# Side chain edits in a minibinder for Nocardia RNA polymerase subunit beta

The target was DNA-directed RNA polymerase subunit beta from Nocardia.

Target sequence, possibly a single domain: MNQSPISEPTDTAFGRRDYYRKRFDLPASVEPYANRIIVKVGAIAAITMPEILGKWVLEALVARGTESGPVILHTRTRRWTFLLEPDIAFEDYELYAEMYRRSVTIAPVGASVALPAPTDPEDGYRTWKVLPPSMFRPSAALLVEIIRDCARQHRGGNE

Starting minibinder: MIKKGETANQYVKRYVAEVKASKPKSEYKKMAEKLQKKIKKDYKKAGFESEIVLPPMILYVLLLN

A model of the two together, with the target as the first chain:
């Protein structure tokens, strides 16, 4: 690992929280005691899915000429979380159930989503799969439609 | 109990299937509340801090559908 011991500011939970807020327009905060960095669902949406589906969704976004926005990799479970614009109805419980049957979790309003933080465990517990230098986040509604399309193309894997 | 190698999603789906197979629909609302509490406990024991525990209303819809 390359380090610049004097020229870099200390990479702390608070410093990285500020970086996320200013550079990516993520409404991040630091949890007390744990020094974890979180975002509350409502100001953003978060959709988590298995890695294979995440790859298909990312490909579909690229094919449409749309940036993916930030994508978190949960390294131990190989699940991806897309951070999105909250343009879905958070009280549409049938949507949540439909997605959950596809191993897709839409985070409910008020849930805390942990971002990669310097206080994470040493094995890269959470890392950025994609972190574009942009404040853009795609529509959660669009992601739902892409997931539905992917499920139709790959029915044999889920049905 | 979450099985070795079972994901959080797989665990919830298995329990939902078991309730659907063994309980009448009239009990689903009460079962959804009990299930949510059990899932919270099991996720904490398993170290699934990053996994979202679904609210009872969503669990109830899973049972109905």
């Amino acid at each position: 690992m390359n380090q610049s011991p004097i020229s870099e500011p200390t990479d702390t939970a608070f410093g990285r929280r500020d970086y996320y807020r200013k550079r990516f327009d993520l409404p991040a905060s630091v949890e007390p005691y744990a020094n974890r960095i979180i975002v509350k669902v409502g100001a953003i949406a978060a959709i988590t899915m298995p890695e294979i589906l995440g790859k298909w969704v990312l490909e579909a976004l690229v094919a449409r000429g749309t940036e993916s926005g930030p994508v978190i990799l949960h390294t131990r479970t190989r699940r991806w979380t897309f951070l999105l614009e909250p343009d879905i109805a958070f009280e549409d419980y049938e949507l949540y159930a439909e997605m959950y049957r596809r191993s897709v979790t839409i985070a409910p309003v008020g849930a805390s989503v942990a971002l990669p933080a310097p206080t994470d465990p040493e094995d890269g517990y959470r890392t950025w799969k994609v972190l574009p230098p942009s404040m853009f986040r795609p529509s959660a509604a669009l992601l739902v439609e892409i997931i539905r399309d992917c499920a139709r193309q790959h029915r044999g894997g889920n049905e | 109990m979450i099985k070795k190698g079972e994901t959080a999603n797989q665990y919830v789906k298995r329990y939902v299937a078991e309730v659907k197979a063994s309980k009448p629909k009239s009990e689903y609302k009460k079962m959804a509340e009990k299930l949510q509490k059990k899932i919270k406990k099991d996720y904490k024991k398993a170290g699934f801090e990053s996994e979202i525990v679904l609210p009872p209303m969503i669990l109830y819809v899973l049972l109905l559908n």

Every structure and outcome here reflects a computed prediction of the interface, not a laboratory measurement.

1. L54G, in a binder loop, was predicted to diminish binding, so the starting design remained the parent. L54 had rested against the target's Y100, and with glycine the binder could not be placed reliably. Removing the side chain probably cost a hydrophobic contact and loosened the loop.

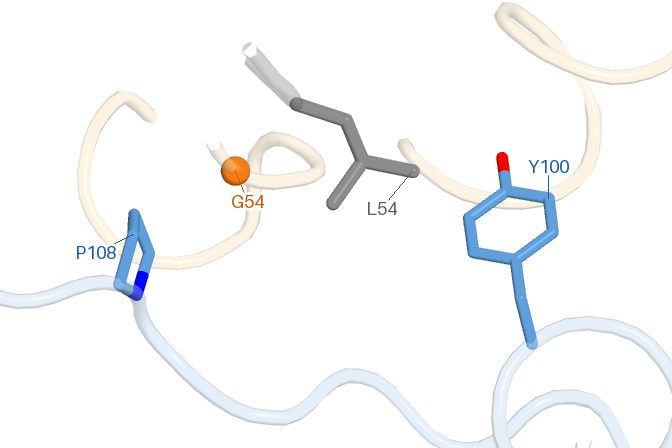
L54G beside target Y100 and P108, with the old side chain in gray, the new residue in orange and target residues in blue. Only one of the repeated predictions is pictured each time, with dashes for its possible hydrogen bonds; only those that persist from model to model count as bonds in the text.

2. The loop edit E49N was predicted to be neutral and was not kept. Glutamate had only grazed target R36 and Y125, while asparagine made a backbone hydrogen bond to R36. That bond brought no evident advantage.

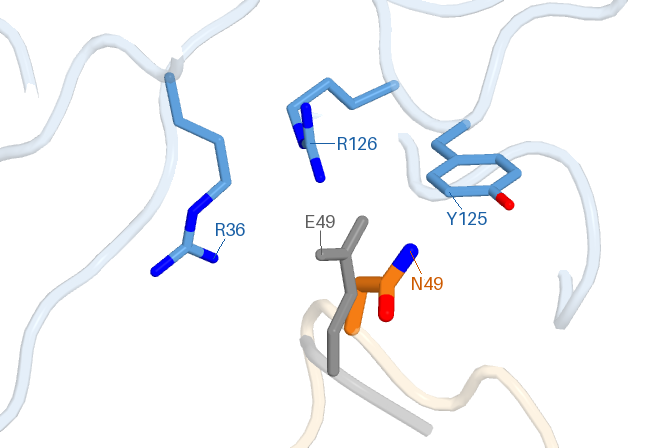
E49N with target R36, Y125 and R126.

3. N65K, at the binder's C-terminus, performed about like the parent in silico and was set aside. Lysine replaced faint contacts to target E94 and R101 with a salt bridge to E94. A charge pair at a chain end may be too mobile and exposed to add much.

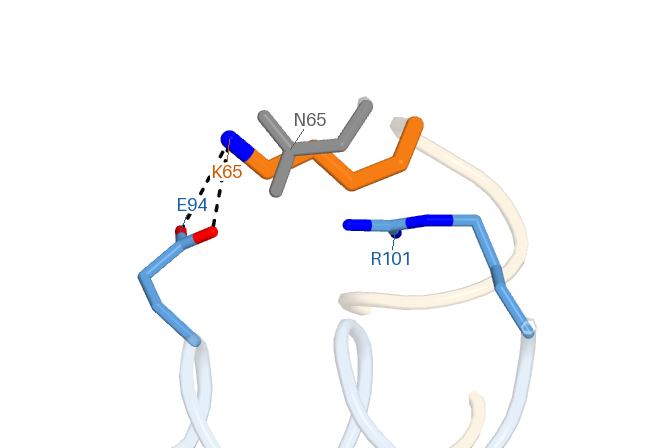
N65K with target E94 and R101.

4. The loop mutant E49I was predicted to bind worse and was dropped. Its placement was uncertain, which the glutamate's marginal contacts with target R36 and Y125 did little to explain. Since asparagine had been tolerated, the position may prefer a polar side chain to a branched hydrophobic one.

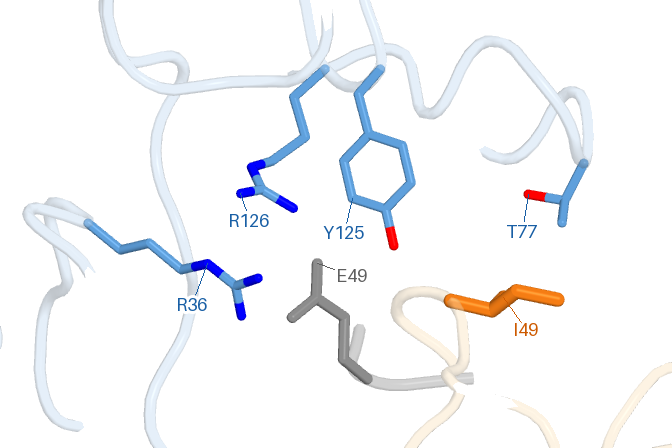
E49I laid onto the parent's pose, with target R36, T77, Y125 and R126.

5. I58V, in the binder's third helix, was predicted to boost binding, and this mutant became the parent. Valine lay against target Y93 and Y96 just as isoleucine had, while binder V61 lost its contact with Y93. The shorter side chain may have fitted the two rings more comfortably, though the contacts alone did not explain the gain.

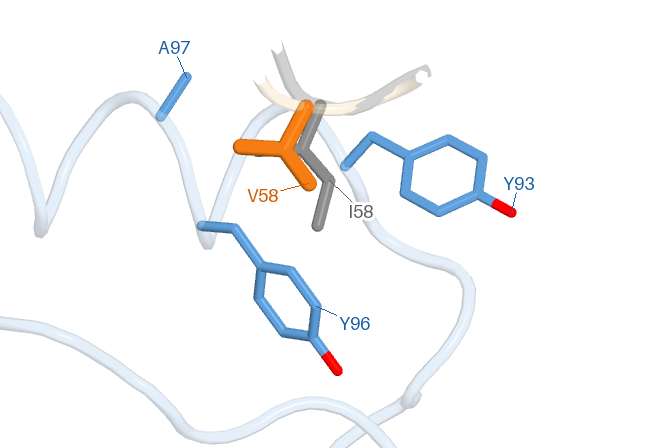
I58V with target Y93, Y96 and A97.

6. N9W, in the first helix, was computed to be strongly unfavorable and was discarded. N9 had hydrogen bonded to the backbone of target Y100 and nestled against Y100 and S103. The mutant had no dependable binding position, perhaps because a bulky indole could not reproduce that close polar fit.

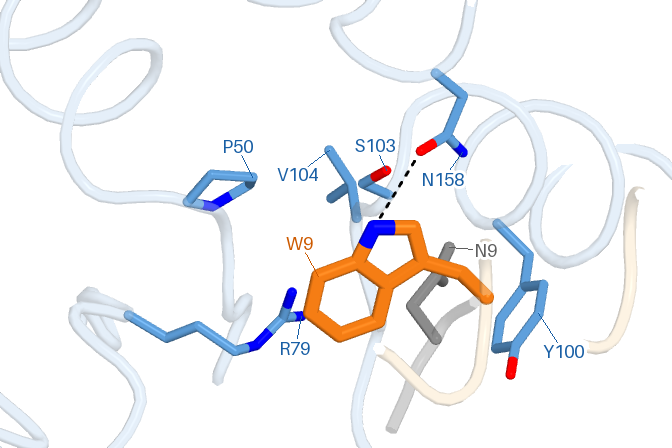
N9W with target P50, R79, Y100, S103, V104 and N158.

7. N9S, at the same position, underperformed the parent by a wide margin in silico, so N9 stayed. Serine also left the binder's placement unresolved. Although polar, it may have been too short to reach the backbone of target Y100. Together, the two mutants suggested a need for asparagine's particular size and hydrogen bonding geometry.

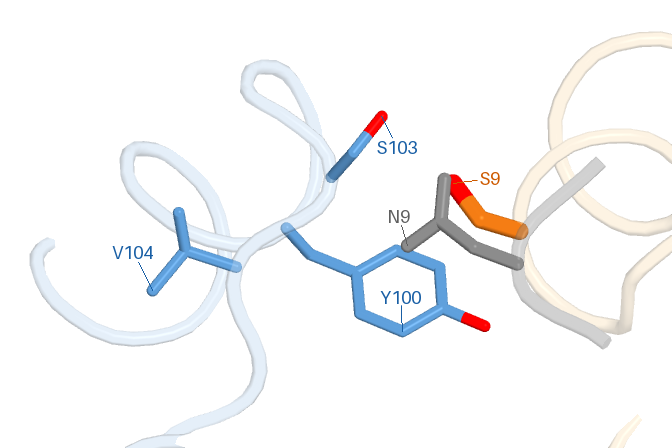
N9S with target Y100, S103 and V104.

8. The loop edit P55W was predicted to be highly deleterious and was rejected. Proline had sat against target P108, whereas tryptophan gave no convincing arrangement of the complex. Its large ring system may have crowded this part of the interface.

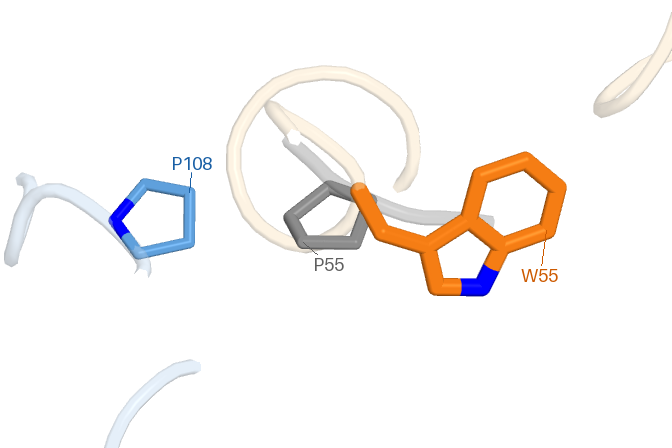
P55W laid onto the parent's pose, with target P108.

9. E51Q, in the same loop, was predicted to bind worse, leaving the parent unchanged. E51 had formed a salt bridge with target R79, but glutamine merely brushed T77 and R79. Binder S50 also lost its hydrogen bond to target R126. Because glutamine is close to glutamate in size, the missing negative charge was the likely cause.

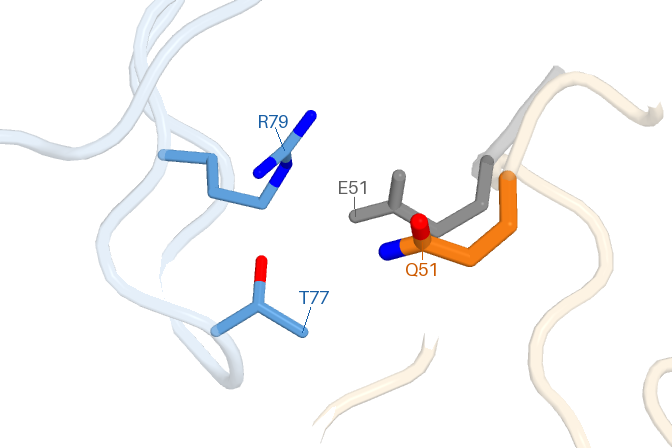
E51Q with target T77 and R79.

10. The loop edit L54M was computed to be neutral and was not carried forward. Methionine preserved the contact with target Y100, although binder K13 no longer lay against that ring and binder S50 lost its bond to target R126. Set beside the glycine mutant, this suggested that position 54 needed hydrophobic bulk but allowed some freedom in shape.

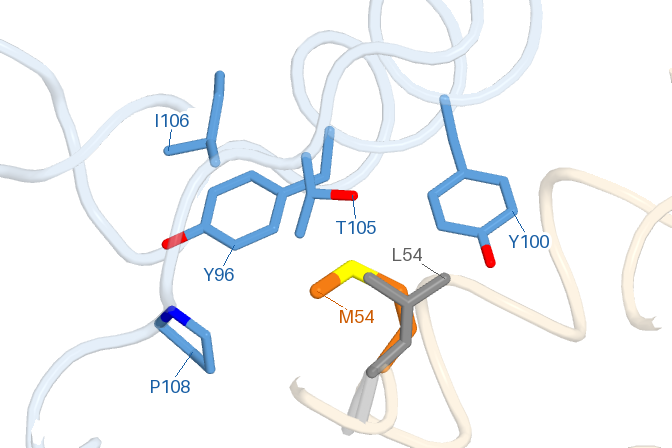
L54M with target Y96, Y100, T105, I106 and P108.

11. S50D, also in the loop, was predicted to boost binding greatly and joined I58V in the parent. Serine had offered a hydrogen bond to target R126. Aspartate formed a salt bridge with R126, hydrogen bonded to target H74 and fitted closely against both, while binder E49 settled against target Y125. A carboxylate appeared well matched to this patch, pairing with the arginine's positive charge while also engaging the histidine.

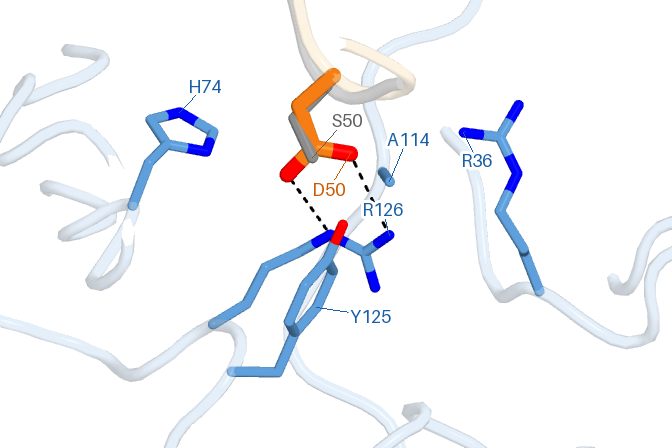
S50D with target R36, H74, A114, Y125 and R126.

12. L62K, in the third helix, was predicted to diminish binding sharply and was dropped. Leucine had covered target A97, and with lysine no trustworthy pose emerged. A charged amine probably suited that small nonpolar surface poorly, and nearby target R101 may have repelled it.

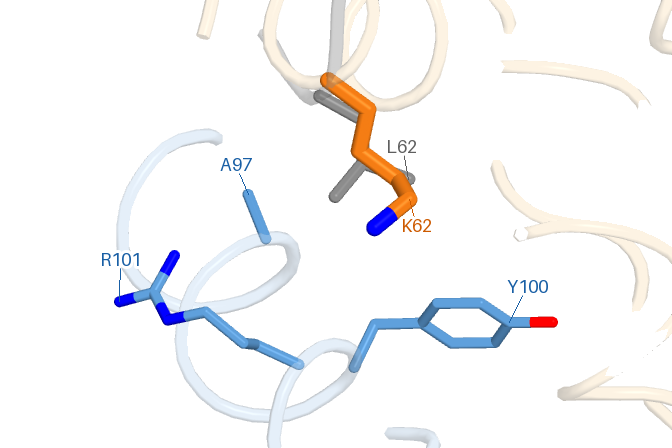
L62K with target A97, Y100 and R101.

13. The first-helix mutant V12M underperformed badly in silico and was not retained. Valine had leaned on target Y100, but methionine only skimmed target E94 in a shifted pose. Binder I39 and D42 now met Y100, the latter with a hydrogen bond, while binder N9 lost its hold on Y100 and S103. The longer side chain seemed incompatible with the original fit, and the new contacts apparently did not compensate.

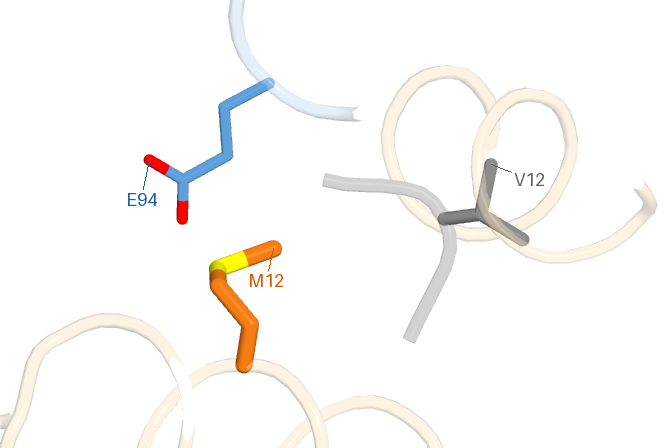
V12M with target E94, the parent laid onto the mutant's pose.

14. K13M, one residue along that helix, was predicted to be beneficial and was added to the parent. Lysine had touched target Y100 and R101 and hydrogen bonded to the R101 backbone, whereas methionine kept only the Y100 contact. The contacts therefore did not explain the improvement. Possibly it helped to remove a positive charge near the arginine while keeping a nonpolar chain against the tyrosine.

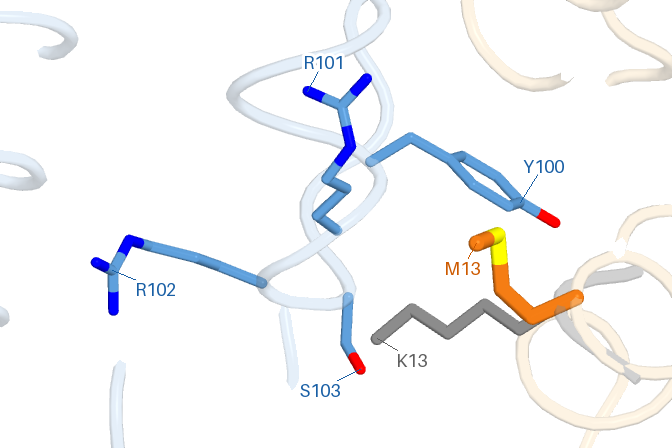
K13M with target Y100, R101, R102 and S103.

15. V12W, in the first helix, was predicted to bind far worse, so valine stayed. Tryptophan kept the contact with target Y100 and even added a hydrogen bond to it, but binder L62 lost touch with that residue. As with methionine, extra bulk at position 12 may have disturbed the other side chains gathered around the tyrosine.

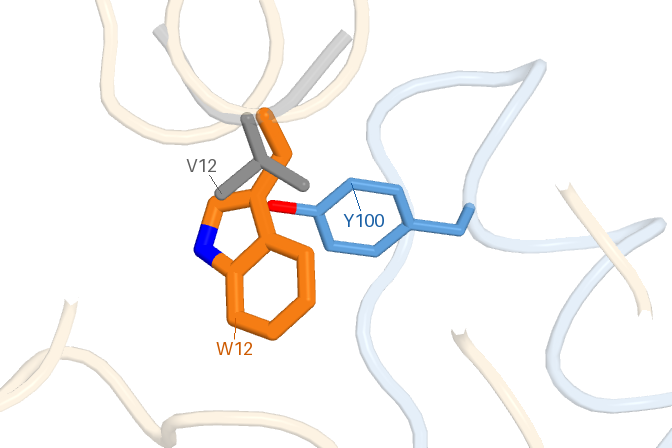
V12W with target Y100.

16. The loop edit P55L left predicted binding essentially unchanged and was not adopted. Leucine met target P108 as proline had. Given the tryptophan result, moderate size probably mattered more here than proline's rigid ring.

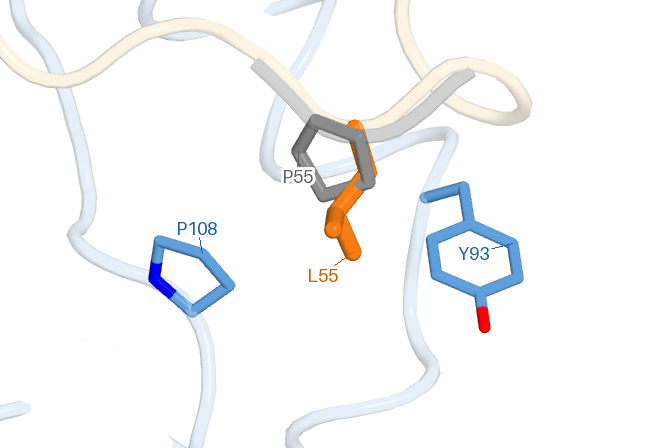
P55L with target Y93 and P108.

17. D50P, in the loop, was computed to be very unfavorable, and the parent kept D50. Proline made no lasting contact with the target, giving up the salt bridge to R126 and the hydrogen bond to H74. Binder E49 also lost a hydrogen bond to target Y125. Besides removing the charge, proline may have bent the loop away from its partners.

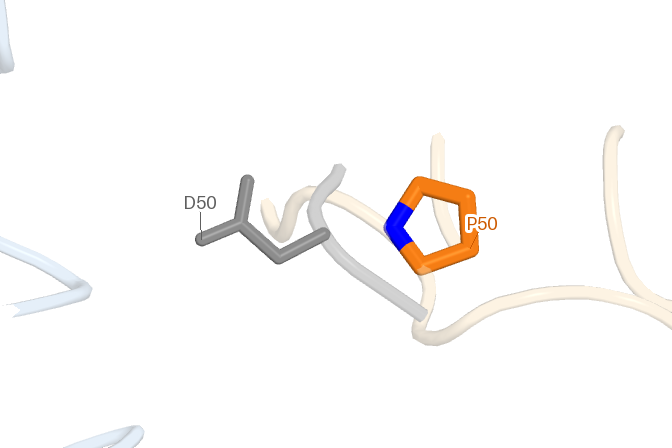
D50P with the parent laid onto the mutant's pose and no target residue close enough to be drawn.

The best design overall carried K13M, S50D and I58V. It was predicted to bind far better than the starting design, with a confidently modelled interface.

Its sequence: MIKKGETANQYVMRYVAEVKASKPKSEYKKMAEKLQKKIKKDYKKAGFEDEIVLPPMVLYVLLLN

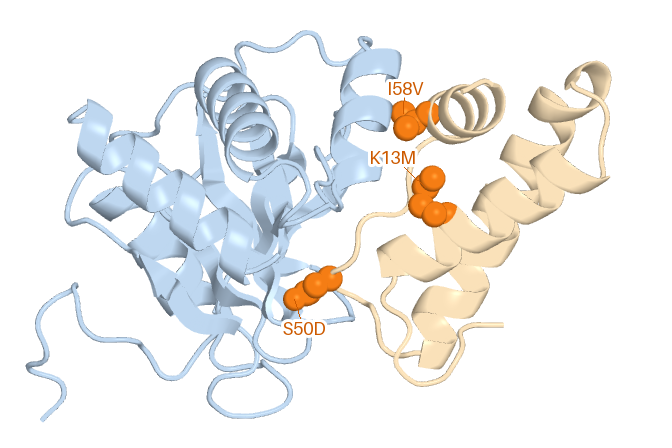
The whole final complex, with the target in pale blue, the binder in pale orange and the side chains that differ from the start as orange spheres.

For this target, the predictions favored a closely fitted hydrophobic surface alongside an acidic loop. Binder N9, V12, M13, L54 and L62 gathered around target Y100. Asparagine was preferred at 9, compact valine at 12, methionine over lysine at 13 and leucine over lysine at 62, while leucine or methionine served at 54. In the third helix, M57, V58 and V61 covered the target helix around Y93, with valine favored over isoleucine at 58. Binder I52 and P55 met target P108, where leucine could stand in for the binder's proline.

In the loop, the predictions favored negative charges at 50 and 51, with aspartate facing target H74 and R126 and glutamate facing target R79, and a polar residue at 49. They argued against losing either charge, enlarging V12, replacing N9 with serine or tryptophan, or placing isoleucine at 49, glycine at 54, tryptophan at 55 or lysine at 62.